# Side-chain changes in an antibody Fv designed against an HTH cro/C1-type domain

The target was an HTH (helix-turn-helix) cro/C1-type domain-containing protein from Pseudomonadota, possibly a single domain of it. The site addressed by the antibody Fv was mostly helical, with a few residues from adjoining loops.

Target sequence: MKVEVEPTTAFCQVLRQQRLARQLTYQSLGLRAGLPSKFIFNLECGNERPSLDTVFKVAKALGYSGAGFVSLIERRIYGIDRELVSQSK

Starting design: VH: EVQLQQSGVELVRAGSSVKMSCKASGYSITSYWMNWVKQRPGQGLEWIGYNAPEIGVTTYNEKFKGKTTLTVDKSSNTAYMQLRSLTSEDSAVYFCARMYFIKRSDFLDYWGQGTTLTVSS VL: DIQMTQIPSSLSASLGDRVSISCRASQDIFKHLNWYQQKPDGTIKLLIYFASSLYSGVPSRFSGSGSGTDYSLTISNLEQEDIATYFCQQSSQVPLTFGGGTKLEIK

Folding the sequences together gives this model.
């Protein structure tokens, strides 16, 4: 029925989508967030679990409030793709 | 089954505009990013940009800004690319390609058949 | 922009051969490298994603490897249907960029 994505997978996908959409490199996003570029890569590919502090730093660097960024993650977990996996609406 | 059906061959005069289509079937076009790619004879593949309707963003390769407009029509499940101020340099095959995101990465998993554009002077 | 250099630009080999195609990025692309096959009729299909992951339905004689800036596609036990042009593509950052292609011919 519904396809649920694990929260960490949803975080990885949202981070990658948002970084690419804003034309940011790992280095430029890292600079904005106060995090090493390698760490951003590791977050994005699932090699590093994000702390709450990290989520807020990344959210701010992407121009979101913490709640706004978490909302994107939650939509990915429960399927913004409800239209894709089930009927629209 | 996912399919991307592109519009047919375009023969147009220099200085004019063209709008080509990419109709998606088997999925909702608003749920995935749609990429456009140019291939000139004797040259490789060149990324034009993508439309990400889920997040309301269109991103262009700087080389193609001002030349192209990428849009999506949800009601017809169709993506469009408009090229303007056409020159002979725009003669190429143009592909649409769906972008799929997984945990670690992304890739172009389905490609349209290509639209051949010929620009005459 | 990340430059993708593919070597060789063309390749001639015999049926049953093992061939390798090199793809070098101008900077680290963090394994965000995909391989595509373009058949002579112009159709394009995904083969390998994330440097080494085989896409569903792709024959196991295709394999990918590499990290950092250096990547390769290997085709073992070459078959007639493998006549195509092969492209690498990076998606580490925008603009997405492709290698120049490798045209594979059998003979």

Residues were numbered sequentially along each chain, not by an antibody scheme. All structures and outcomes were computed, and none was checked by experiment.

## Heavy-chain Y50N

The candidate carrying Y50N in CDR-H2 ranked far worse than the starting design. Heavy-chain Tyr50 had hydrogen-bonded to the backbone of target Leu20, and with asparagine the complex could not be modelled reliably. Asparagine can also donate a hydrogen bond, but was probably too short to reach the same partner.

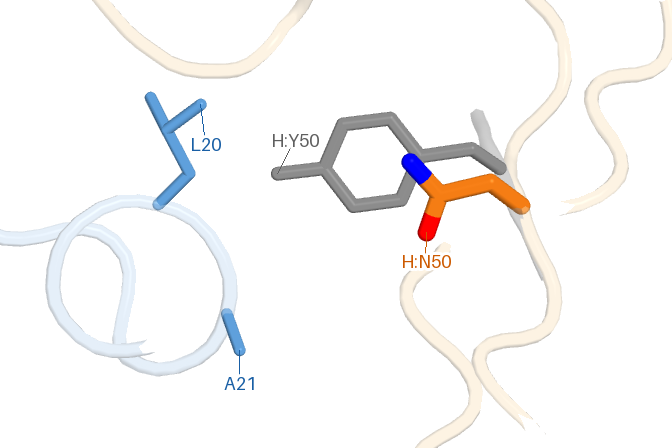
Heavy-chain Y50N beside target Leu20 and Ala21, with the old side chain in gray, the new one in orange and target residues in blue. The close-ups each come from a single predicted structure, whose polar contacts are dashed; only those that persist from model to model count as bonds in the text.

## Heavy-chain K103W

K103W in CDR-H3 was predicted to be severely damaging. Heavy-chain Lys103 had rested against target Thr9 and Cys12, whereas the candidate had no dependable binding mode. A slender, flexible lysine may have fitted along this helix where a rigid indole could not.

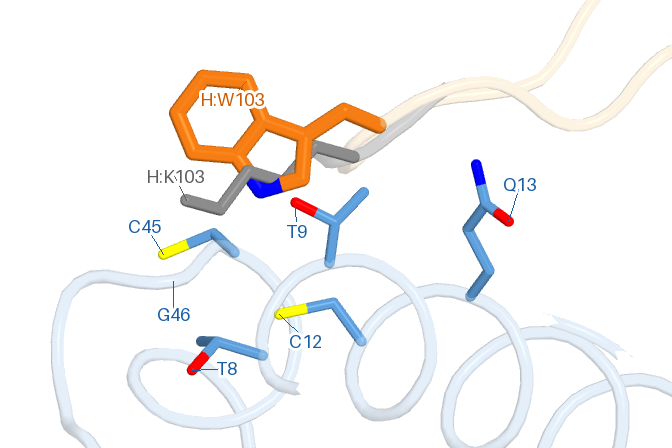
Heavy-chain K103W with target Thr8, Thr9, Cys12, Gln13, Cys45 and Gly46.

## Light-chain F30L

With F30L in CDR-L1, predicted affinity was much lower than for the starting design. Light-chain Phe30 had lain against two target aromatics, Tyr26 and Phe41, and the leucine version could not be placed with confidence. Hydrophobicity alone seemed insufficient here without a flat ring.

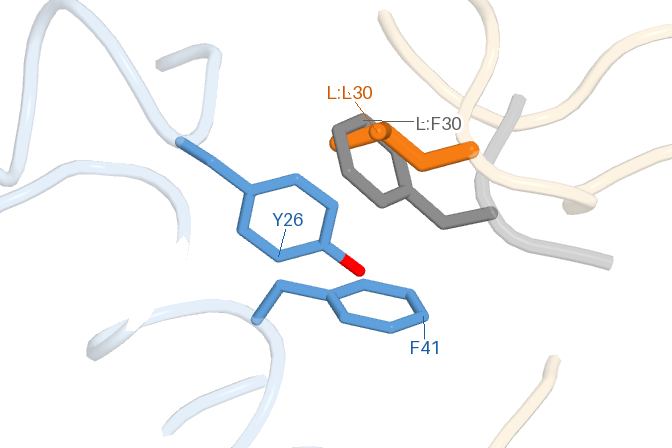
Light-chain F30L next to target Tyr26 and Phe41.

## Heavy-chain D106V

The CDR-H3 change D106V ranked far worse than the starting design. Heavy-chain Asp106 had formed a salt bridge with target Arg16, which valine cannot make, and no reliable complex emerged. The arginine probably needed a countercharge when surrounded by the antibody loops.

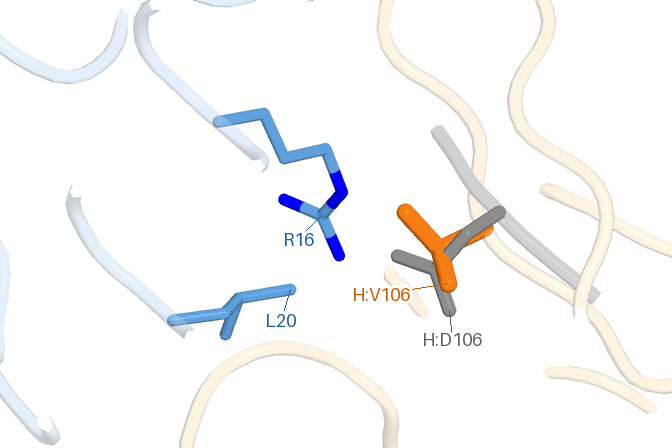
Heavy-chain D106V laid onto the earlier design's pose, with target Arg16 and Leu20.

## Light-chain F30W

The F30W candidate was predicted to bind better and became the best design so far. Light-chain Trp30 retained the contacts with target Tyr26 and Phe41 and also reached Ser37 and Lys38. The larger indole plausibly preserved the aromatic packing while covering more of the neighbouring helix.

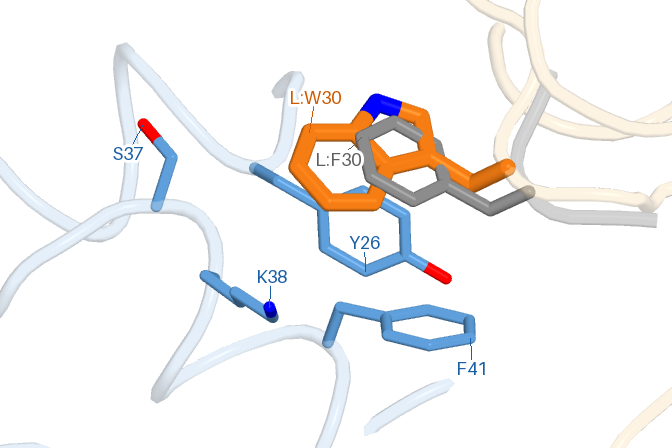
Light-chain F30W among target Tyr26, Ser37, Lys38 and Phe41.

## Light-chain W30E

W30E, at the same position, lowered predicted affinity sharply, so light-chain Trp30 was kept. Its packing against target Tyr26, Ser37, Lys38 and Phe41 gave way to an uncertain model. Although glutamate might in principle pair with the lysine, a carboxylate was probably a poor partner for the two aromatic rings.

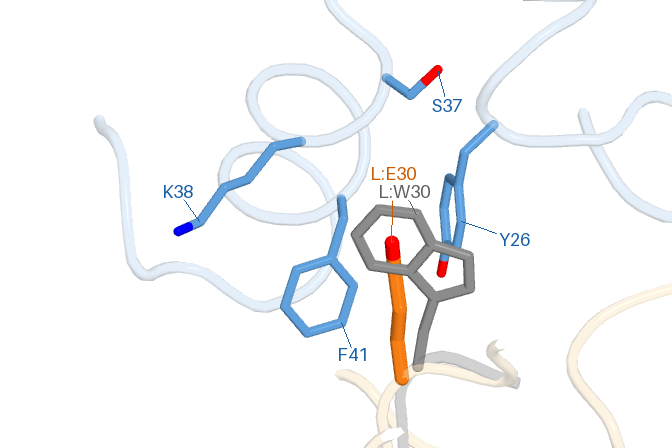
Light-chain W30E superimposed on the earlier design's pose, with target Tyr26, Ser37, Lys38 and Phe41.

## Heavy-chain I102T

I102T in CDR-H3 ranked better and was carried forward alongside light-chain Trp30. Both isoleucine and threonine only grazed target Gln13, and light-chain Trp30 lost its contact with target Ser37, so the contacts did not explain the gain. A smaller, polar side chain may simply have suited this peripheral loop position.

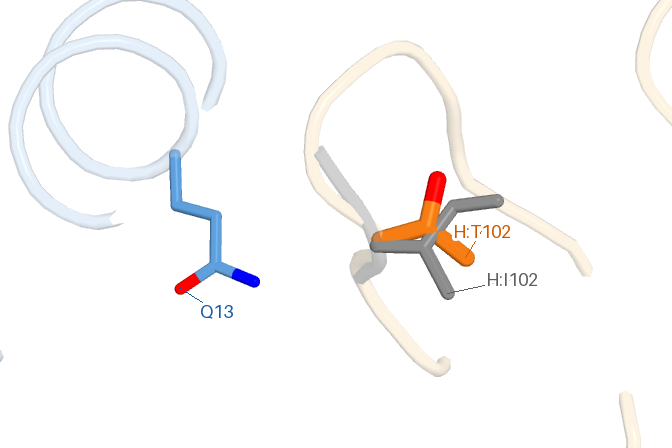
Heavy-chain I102T near target Gln13.

## Heavy-chain I55L

I55L in CDR-H2 was predicted to be tolerated, ranking about level with the best design so far, and was not adopted. Heavy-chain Ile55 had brushed target Gln18 and Ala21. Leucine did likewise and also skimmed Gln17, while heavy-chain Val57 lost its packing against target Ala21. The two similarly sized aliphatic residues appeared interchangeable.

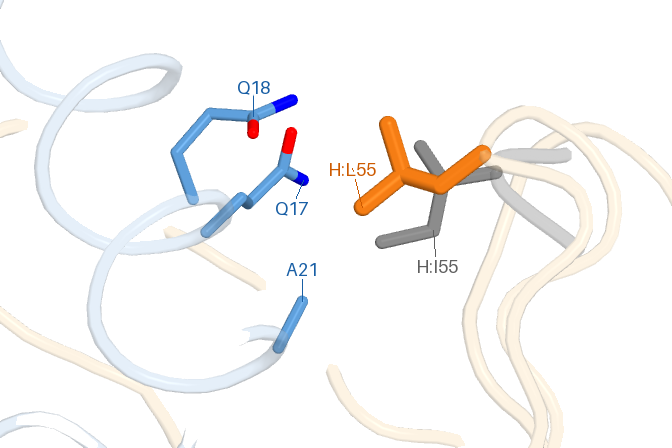
Heavy-chain I55L with target Gln17, Gln18 and Ala21.

## Heavy-chain S105Y

The candidate with S105Y in CDR-H3 was predicted to bind far worse. Tyrosine, like serine, made only marginal contact with target Arg16, but the binding pose shifted and heavy-chain Lys103 lost its contact with target Cys12. The ring may have been too bulky to fit without disturbing its neighbours.

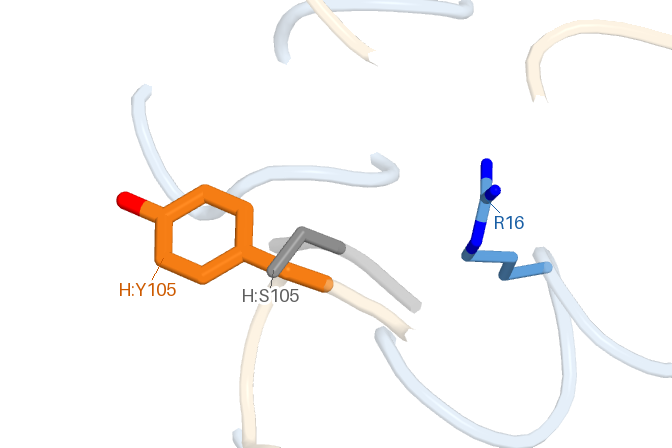
Heavy-chain S105Y beside target Arg16.

## Light-chain H32A

H32A in CDR-L1 ranked far below the best design so far. Light-chain His32 had both hydrogen-bonded to and packed against target Arg16 and Tyr26, and the alanine candidate yielded no trustworthy arrangement. A methyl group presumably could not replace an imidazole that linked two parts of the site.

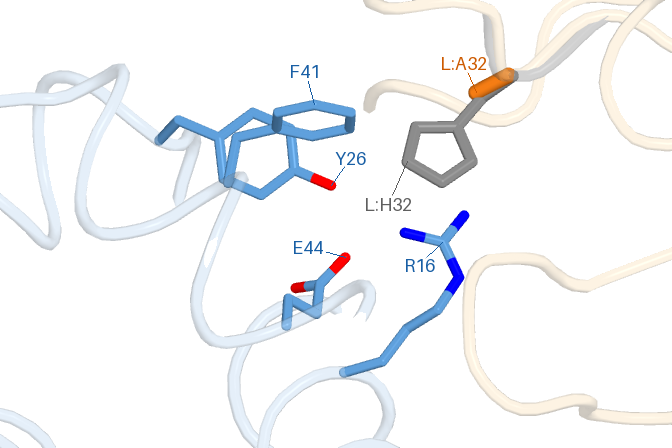
Light-chain H32A laid onto the earlier design's pose, with target Arg16, Tyr26, Phe41 and Glu44.

## Heavy-chain S105H

Predicted affinity was much lower with S105H in CDR-H3. Heavy-chain Ser105 had scarcely met target Arg16, and the histidine model was too uncertain to assign contacts. Together with the tyrosine result, this suggested that the position had little room for a ring, or that serine supported the shape of the loop.

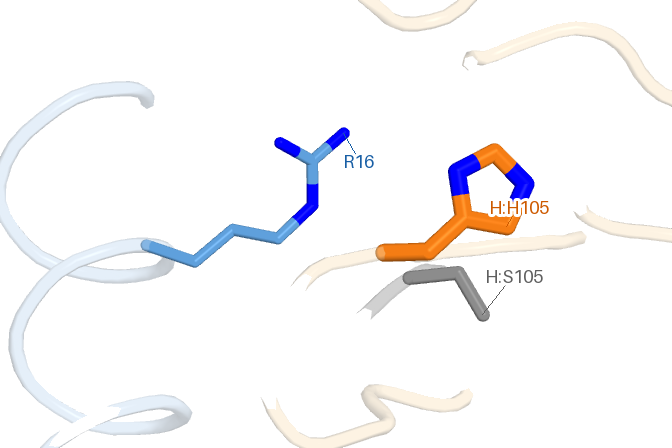
Heavy-chain S105H overlaid on the earlier design's pose, near target Arg16.

## Heavy-chain I55G

The CDR-H2 change I55G was predicted to be highly damaging. The candidate had no well-defined position on the target, an effect that the faint contacts of heavy-chain Ile55 with target Gln18 and Ala21 did not account for. Since leucine had been tolerated, glycine may have loosened the loop or removed bulk that supported it.

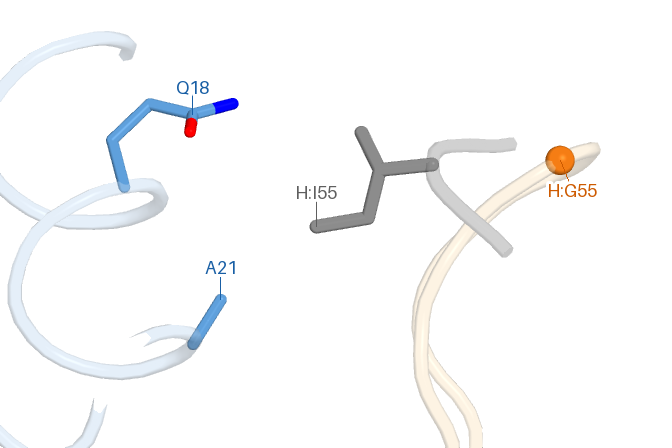
Heavy-chain I55G placed on the earlier design's pose, with target Gln18 and Ala21.

## Light-chain W30F

W30F, which restored the original CDR-L1 residue in the presence of heavy-chain Thr102, ranked worse, and tryptophan stayed. Phenylalanine still met target Tyr26 and Phe41 but not Lys38, and light-chain Ser91 lost a hydrogen bond to target Arg16. The penalty was milder than those seen with leucine or glutamate, consistent with a preference for an aromatic ring, ideally a large one.

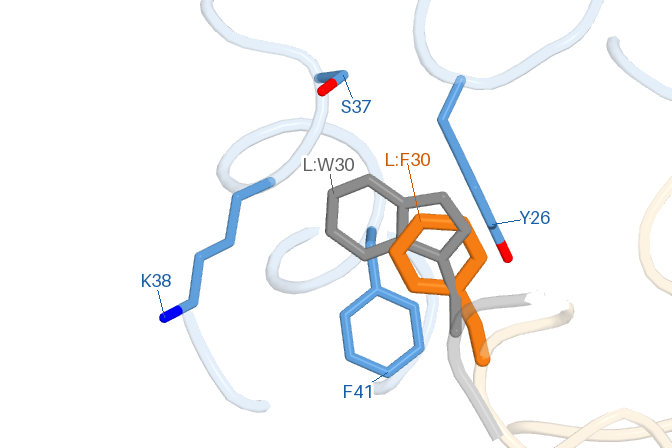
Light-chain W30F with target Tyr26, Ser37, Lys38 and Phe41.

## Heavy-chain F101A

With F101A in CDR-H3, the Fv was predicted to bind much worse. Heavy-chain Phe101 had covered target Arg16, Gln17 and Leu20 while its backbone hydrogen-bonded to target Gln13. No convincing complex was obtained with alanine. Because alanine retains the same backbone groups, loss of the ring's packing was the likelier cause.

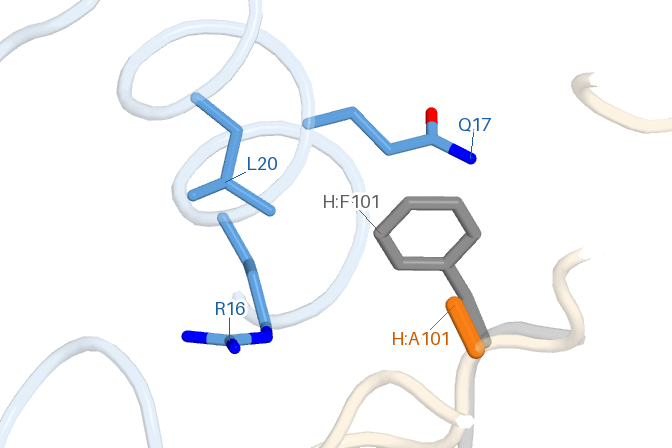
Heavy-chain F101A superimposed on the earlier design's pose, with target Arg16, Gln17 and Leu20.

## Light-chain S91P

S91P in CDR-L3 ranked far worse than the best design so far. Light-chain Ser91 had hydrogen-bonded to target Arg16 through both backbone and side chain, whereas the proline candidate could not be positioned reliably. Proline lacks the hydroxyl and restricts the backbone, so it may have disrupted both interactions.

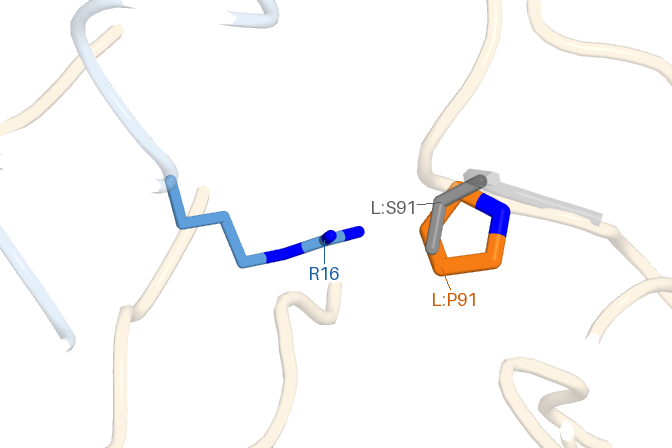
Light-chain S91P laid onto the earlier design's pose, beside target Arg16.

## The design with light-chain F30W/heavy-chain I102T

The best design overall carried light-chain F30W/heavy-chain I102T. It ranked far better than the starting design, and its interface was predicted with moderate confidence.

Final design: VH: EVQLQQSGVELVRAGSSVKMSCKASGYSITSYWMNWVKQRPGQGLEWIGYNAPEIGVTTYNEKFKGKTTLTVDKSSNTAYMQLRSLTSEDSAVYFCARMYFTKRSDFLDYWGQGTTLTVSS VL: DIQMTQIPSSLSASLGDRVSISCRASQDIWKHLNWYQQKPDGTIKLLIYFASSLYSGVPSRFSGSGSGTDYSLTISNLEQEDIATYFCQQSSQVPLTFGGGTKLEIK

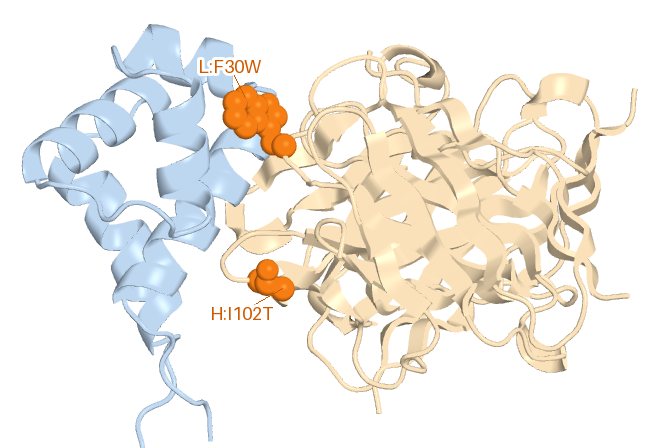
The whole final complex, with the target in pale blue, the Fv in pale orange and the side chains changed by light-chain F30W/heavy-chain I102T as orange spheres.

## What the predictions favored

The predictions favored a binder that surrounded target Arg16 with complementary groups: a carboxylate from heavy-chain Asp106, hydrogen bonds from light-chain His32 and Ser91, and the ring of heavy-chain Phe101. The target patch around Tyr26 and Phe41 was best served by a large aromatic at light-chain position 30, with tryptophan ahead of phenylalanine. Heavy-chain Tyr50 supplied a long hydrogen-bond donor for the backbone of target Leu20, and heavy-chain Lys103 a flexible chain beside target Thr9 and Cys12.

Positions with little direct contact also mattered. In the heavy chain, the models preferred threonine to isoleucine at 102, a small serine at 105, and isoleucine or leucine at 55. The changes to avoid, by these predictions, were removing any of those partners of target Arg16, placing leucine or glutamate at light-chain position 30, shortening heavy-chain Tyr50, introducing rings at heavy-chain positions 103 or 105, and putting glycine at heavy-chain position 55.